# Side-chain swaps in a nanobody against a DUF4348 protein

Our target was a DUF4348 domain-containing protein from Pseudoduganella.

Target sequence: MKFQQIITLFFALSASMPWPAQAAAACPADFKAFVGKFESDPAFQRKHTRFPLAASRIDNQSQDEPFEVKYVIQDTSDKDAQRATWPTRARQASAGLKRTIAPEPGGVRAVTFSQPGTDYMFSFYFKKAGACWALVRFADHSL

Starting nanobody: DVQLQASGGGSVQAGGSLRLSCVASQNDSKAKFMGWYRQVPGSQRERVALIIGDDGEEAGSVEGRFTISRDNAKNSIYLQMNNLKPEDSAVYYCRAVDLSDYWGQGTQVTVSS

Predicted starting complex, target first:
Amino acid sequence: MKFQQIITLFFALSASMPWPAQAAAACPADFKAFVGKFESDPAFQRKHTRFPLAASRIDNQSQDEPFEVKYVIQDTSDKDAQRATWPTRARQASAGLKRTIAPEPGGVRAVTFSQPGTDYMFSFYFKKAGACWALVRFADHSL
Amino acid sequence: DVQLQASGGGSVQAGGSLRLSCVASQNDSKAKFMGWYRQVPGSQRERVALIIGDDGEEAGSVEGRFTISRDNAKNSIYLQMNNLKPEDSAVYYCRAVDLSDYWGQGTQVTVSS
Repeated sequence: MKFQQIITLFFALSASMPWPAQAAAACPADFKAFVGKFESDPAFQRKHTRFPLAASRIDNQSQDEPFEVKYVIQDTSDKDAQRATWPTRARQASAGLKRTIAPEPGGVRAVTFSQPGTDYMFSFYFKKAGACWALVRFADHSL
Repeated sequence: DVQLQASGGGSVQAGGSLRLSCVASQNDSKAKFMGWYRQVPGSQRERVALIIGDDGEEAGSVEGRFTISRDNAKNSIYLQMNNLKPEDSAVYYCRAVDLSDYWGQGTQVTVSS
């Protein structure tokens, strides 16, 4: 037996090892930890955003009762996608945003941002998706 | 769907007090926020007070005369209105936001000088 065939086989097997990036994509079990990763990691944020993304805003242009306008954000290139973007920590600090996390019916979790002293407020809604969470809806509550 | 029933409006002389109540029909959703808004003819609805979780905030325009509160056991919010002024005369609406945006029918407040 020639030692060269054994060395070639071990070399070929070691070259097929997958990237460890799959372990870095593991979902935090706790929702607060999930939100922390969702906020800080743009690739994780994109992976855990479900498109088409349900969205809404409030029409308050008339003297009639304000009403919800529902729409859909098809993908990240949609002209409306920037309005449904999670604010960075720097933007949260500069705008003085307050964050509240609340449970919702059906196992949904809501994260609401509000700017004290104004009508500026919006929510991100997360649904359990297997062992993880996914962003499934954005709502702008501002009048 | 959430149904909101507002009550407690009425007529009062300036300097008087009123307490508004708003009862939500569902207790299986904790609204992310609830609030009181008011509207005079010819204007858009104005924020009066919000409650998000347990944190209440009243608008600067009411100058500390109003207080929002919540009773989760009764699925209710309240607006305590003290030292009422003629400028406070409006229809007062409660609002709740859970998965959707819901408004009550409103209750009239009239403050005479």

Every structure and outcome here was predicted by computer, and none has been tested experimentally.

## The binder's CDR3 and CDR2 loops

The first swap, S100W in CDR3, was worth a look, because it greatly impaired predicted binding. The serine had only grazed target E68, and with tryptophan the binder could not be placed reliably. Perhaps the large ring had no room.

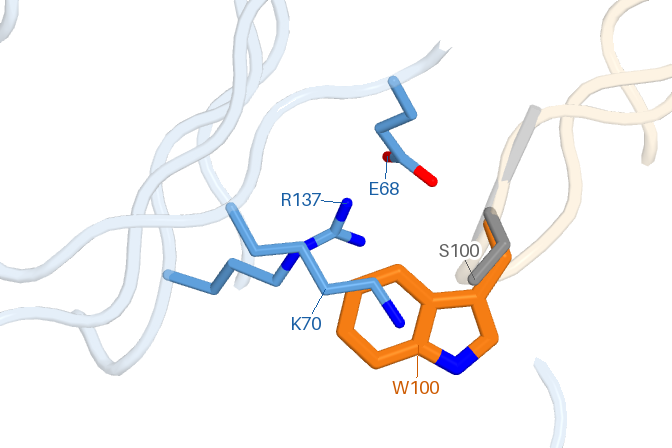
S100W near target E68, K70 and R137, with the old side chain gray, the new one orange and target residues blue. Only one of the repeated predictions is pictured each time, with dashes for its possible hydrogen bonds; some don't hold up in repeat predictions, and the text doesn't count them.

So here was the deal with I52A, in CDR2: it was predicted to bind about as well as the starting design, our reference. Alanine gave up isoleucine's contact with target T100, which suggests that this contact contributed little.

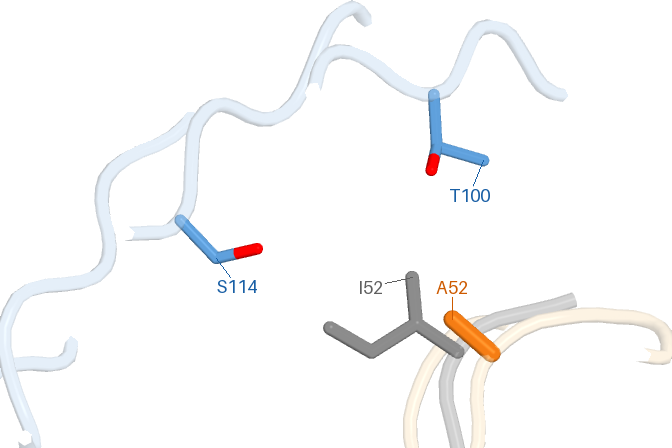
I52A with target T100 and S114.

When the binder underwent D55S in CDR2 and V97N in CDR3, its complex was expected to form less readily. The salt bridge from position 55 to target K98 became a hydrogen bond, and position 97 left target H141. The pose shifted too, costing binder K32 its bonds to target E104 and Y125. Either swap could have been responsible.

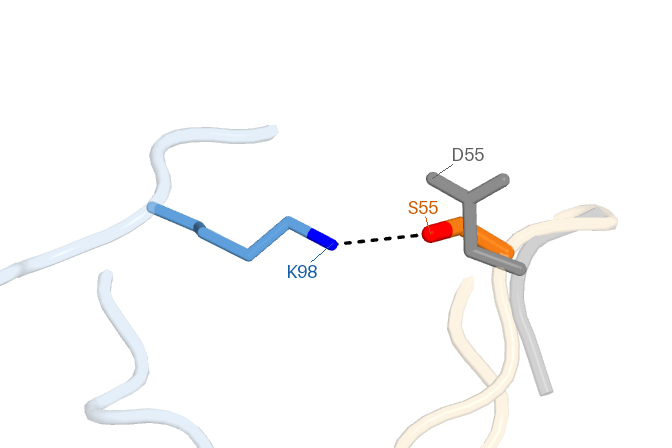
D55S with target K98.

Against the reference, S29A in CDR1 with L50K in CDR2 lost heavily on predicted binding, and no dependable pose emerged. S29 had made no lasting contact, whereas L50 had rested against target M121. A charge beside that greasy methionine was the likelier culprit, though the swaps were not separated.

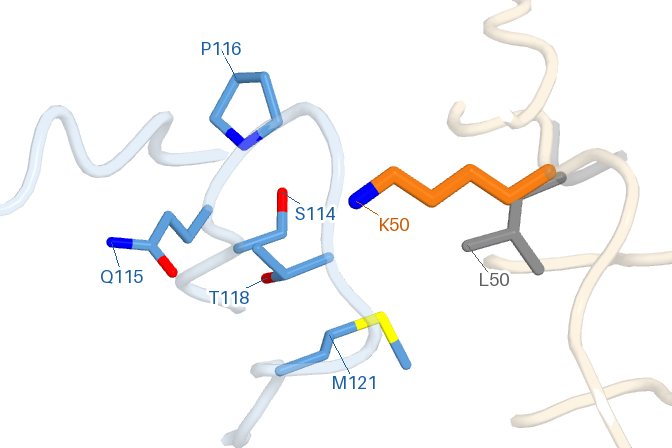
L50K with target S114, Q115, P116, T118 and M121.

## Around target I58, M121 and H141

With D101T in CDR3, the modelled interaction gained strength over the reference. Both side chains lay against target I58, but threonine, uncharged and carrying a methyl group, plausibly suited that hydrophobic neighbour better. Elsewhere, binder W103 gained a hydrogen bond to the backbone of target P66, while binder K32 lost one to target Y125. This variant became the reference.

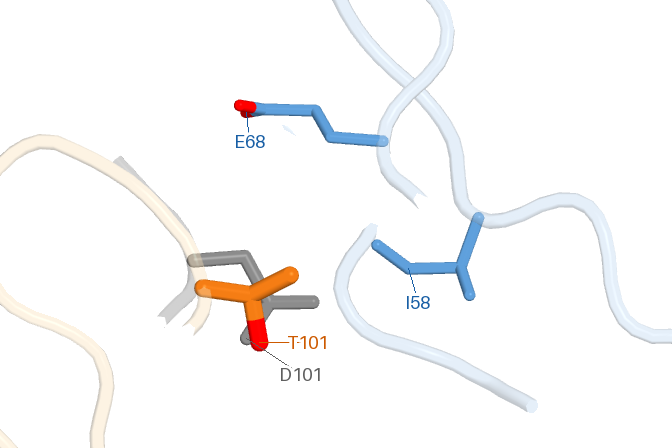
D101T with target I58 and E68.

For F33E, in CDR1, affinity was estimated to be far lower than the reference's. The phenyl ring had nestled against target M121 and H141, and with glutamate there was no trustworthy pose. A carboxylate was presumably a poor substitute for that broad nonpolar face.

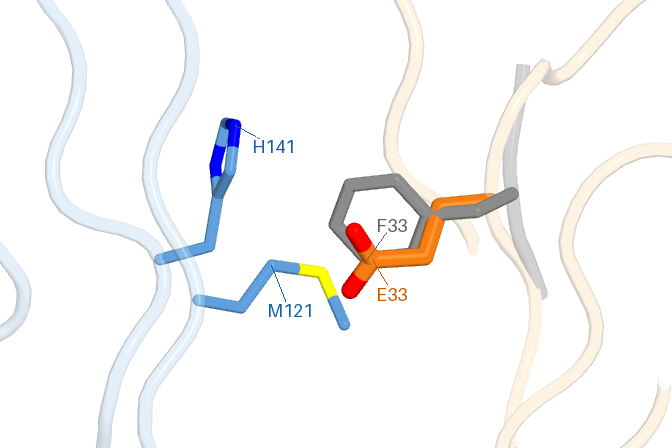
F33E laid onto the earlier design's pose, with target M121 and H141.

Back in CDR3, T101V deserved a look, because it weakened predicted binding. Valine has nearly threonine's shape, yet it only brushed target I58 and E68. So extra hydrophobicity was apparently not enough, and threonine's hydroxyl may have been useful near the glutamate.

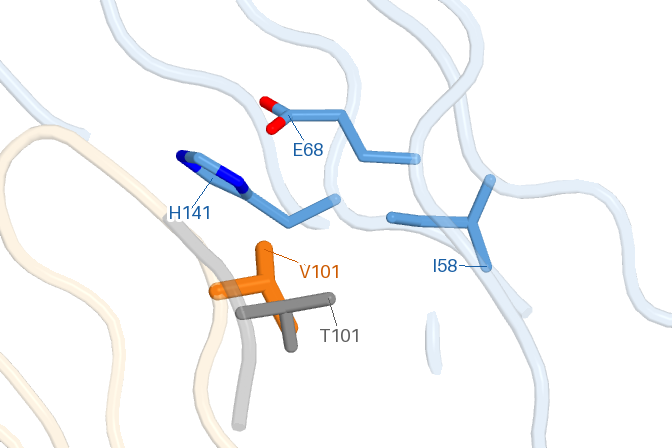
T101V with target I58, E68 and H141.

Here was the story with F33R in CDR1: it was predicted to bind far worse. The ring that had met target M121 and H141 was gone, and the binder found no convincing placement. Both charges had now fared badly here, pointing to a need for nonpolar contact.

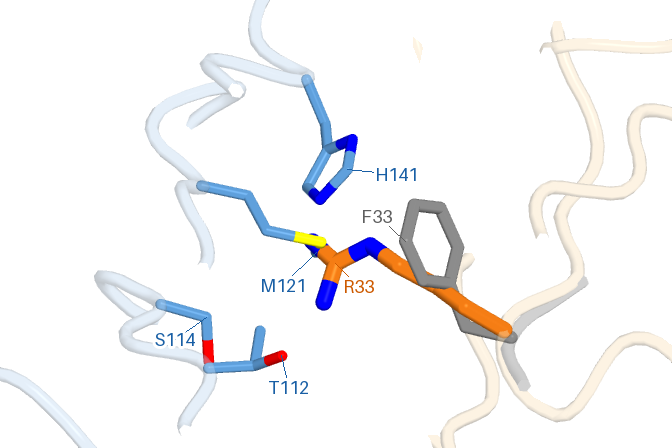
F33R laid onto the earlier design's pose, with target T112, S114, M121 and H141.

## Target Y125 and the loop around G117

When the binder took on K32L in CDR1 and E57Q in CDR2, the complex was predicted to form more readily. K32 had touched target E104 and hydrogen-bonded to the backbone of target P103. Leucine settled against target A110 and Y125 instead, a natural home for a hydrophobic side chain. That tyrosine also gained contact with binder L99 and a hydrogen bond with the backbone of binder D98. Position 57 only skimmed the target before and after. The contacts hinted at leucine, but neither swap was tested alone, and both entered the reference.

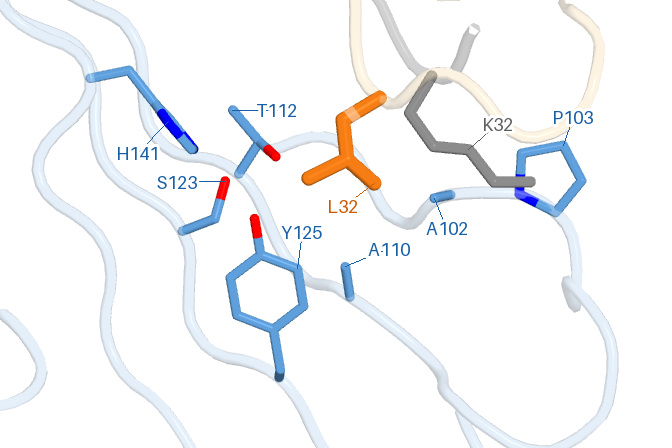
K32L with target residues including P103, A110 and Y125.

Against that new reference, E58Y in CDR2 likely won on predicted binding. Glutamate had no stable partner, and tyrosine just reached target G117, so the contacts did not really explain the gain. The swap was carried forward.

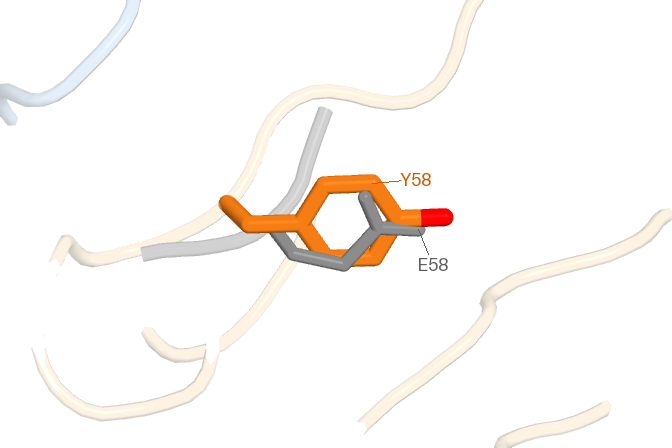
E58Y, with no target residue close enough to draw.

## The target's strands and the binder loops around them

With F33Y in CDR1, the computed interaction lost strength against the reference. Tyrosine met target M121 and H141 just as phenylalanine had, leaving no obvious explanation. Its hydroxyl may have been costly to bury.

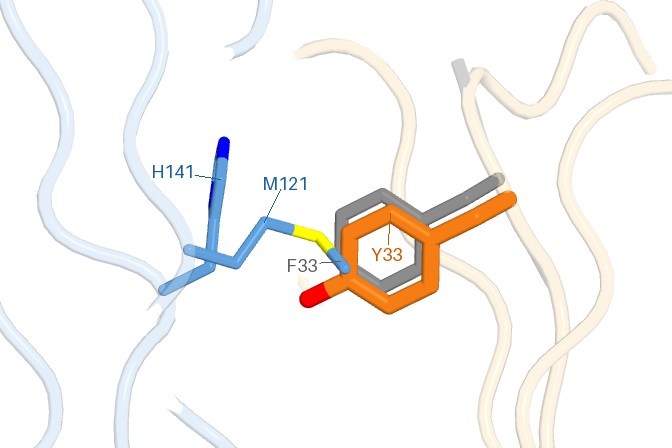
F33Y with target M121 and H141.

The affinity of the CDR3 variant with V97Y and D98G was estimated to be far below the reference's. Y97 kept target H141 and added M121, while G98 preserved the backbone hydrogen bond to target Y125. But binder L32 left target A110 and Y125, and binder F33 traded target H141 for T100 and T112. Added bulk or a looser backbone may have displaced CDR1.

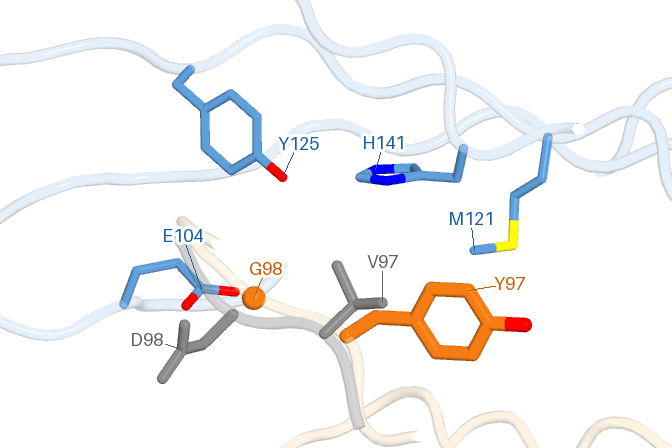
V97Y and D98G with target E104, M121, Y125 and H141.

G56L in CDR2 merited a look, because it left predicted binding about where it was. Neither residue held on to the target, and a new contact between binder I52 and target T112 brought no clear benefit. The reference kept its glycine.

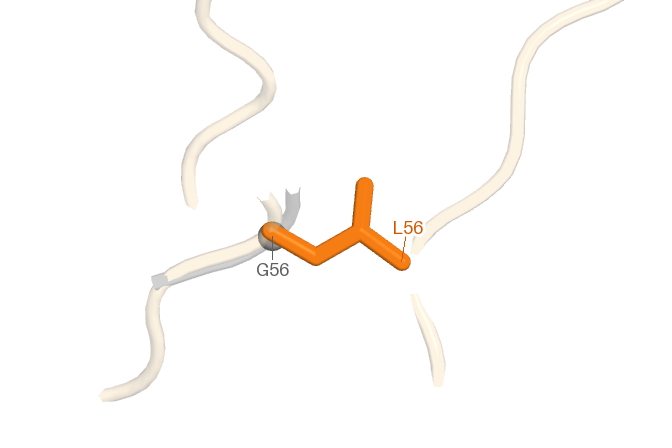
G56L, with no target residue near enough to show.

So here was the deal with V97S plus L99D in CDR3: the variant was expected to bind worse. Serine retained only a faint touch on target H141. Aspartate kept the backbone hydrogen bond to target R137 but lost leucine's contact with target Y125. Both swaps removed nonpolar surface, and either loss could have mattered.

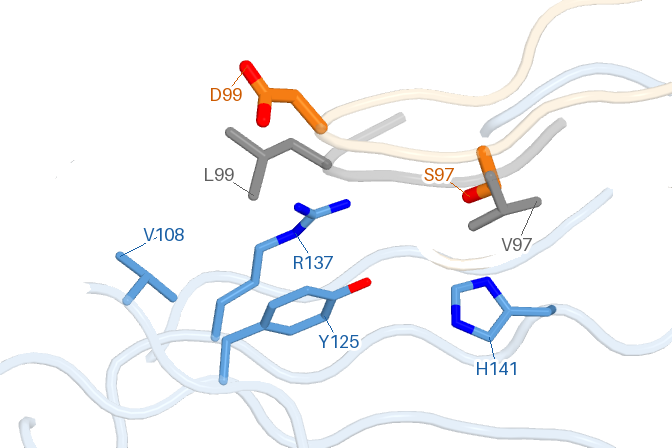
V97S and L99D with target V108, Y125, R137 and H141.

When the binder underwent L50T in CDR2, its complex was predicted to form far less readily. The shorter threonine no longer reached target M121. Binder L32 also lost target A110 and Y125, and binder F33 lost target H141. New polar contacts, including a salt bridge from binder R47 to target D119, did not compensate.

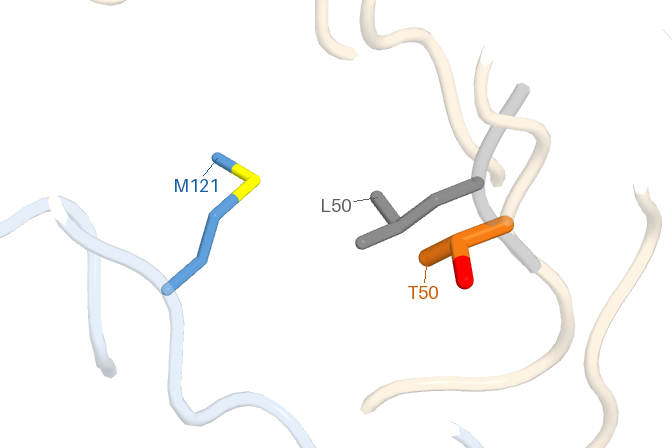
L50T with target M121.

Against the reference, F33L in CDR1 lost by a wide margin on modelled binding. Leucine held on to target M121 but not H141. Being hydrophobic seemed insufficient, and spanning both partners probably took a flat aromatic ring.

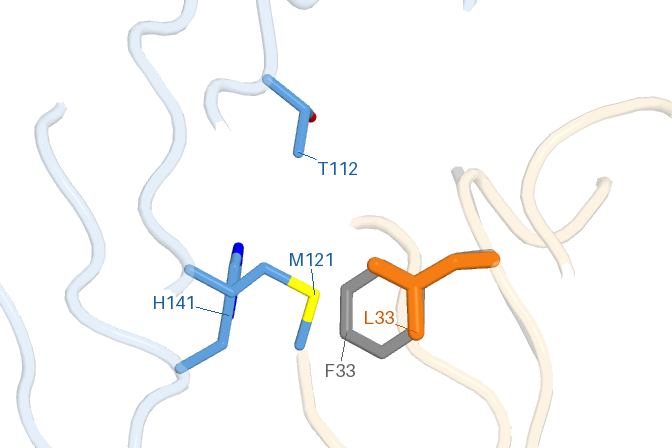
F33L with target T112, M121 and H141.

With K30T in CDR1 and T101N in CDR3, the predicted interaction lost a great deal of strength. Position 30 gave up a glancing contact with target P103, and position 101 left target I58, merely grazing E68. The pose shifted, taking binder L32 off target A110 and Y125, and binder F33 off target H141. The loss could not be assigned to one swap.

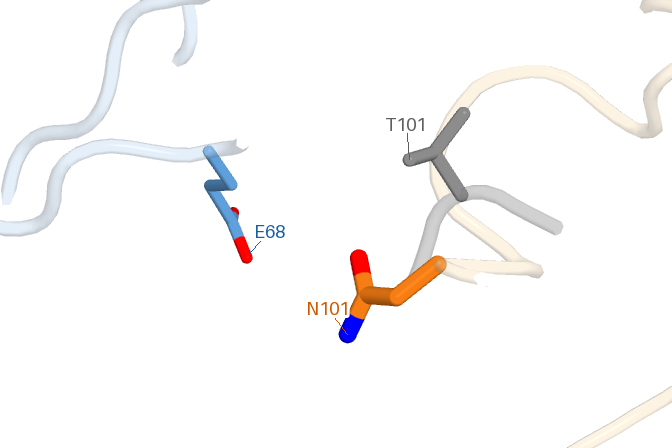
T101N with target E68, the old binder laid onto the new pose.

For L50D in CDR2, affinity was estimated to be far lower than the reference's. Contact with target M121 vanished, and binder L32 and F33 lost the same partners as with L50T. That repetition suggested that L50 helped seat CDR1 as well as making its own contact.

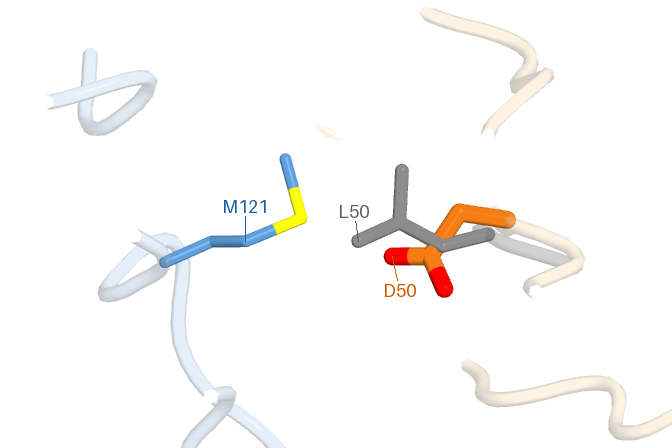
L50D with target M121.

## The whole interface

The best design carried K32L, E57Q, E58Y and D101T. It was predicted to bind far better than the starting nanobody, through a confidently modelled interface.

Final nanobody: DVQLQASGGGSVQAGGSLRLSCVASQNDSKALFMGWYRQVPGSQRERVALIIGDDGQYAGSVEGRFTISRDNAKNSIYLQMNNLKPEDSAVYYCRAVDLSTYWGQGTQVTVSS

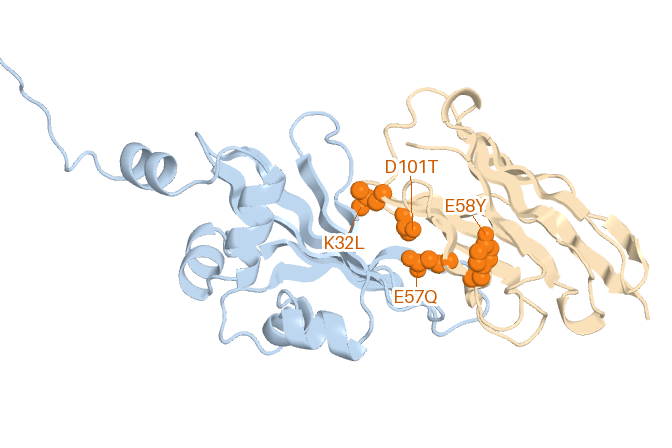
The final complex, with the target pale blue, the binder pale orange and the changed side chains as orange spheres.

So what did this target want? Above all, the predictions favored nonpolar cover for target M121 and H141: phenylalanine at binder position 33, leucine at 50 and probably valine at 97, though that was only changed in pairs. They also favored threonine at 101 against target I58 and, again on paired evidence, leucines at 32 and 99 around target Y125. Glutamine at 57 came along with L32, and tyrosine at 58 helped for unclear reasons.

Around that core, binder D55 formed a salt bridge with target K98, while framework residues Y37, R45 and W103 between them engaged target E65, P66 and L143. Those framework positions were never varied.

The predictions argued against charge, an added hydroxyl or loss of the ring at binder position 33, polar residues at 50, tryptophan at 100 and valine at 101. They also disfavored variants that gained new contacts while pulling L32 and F33 from their partners.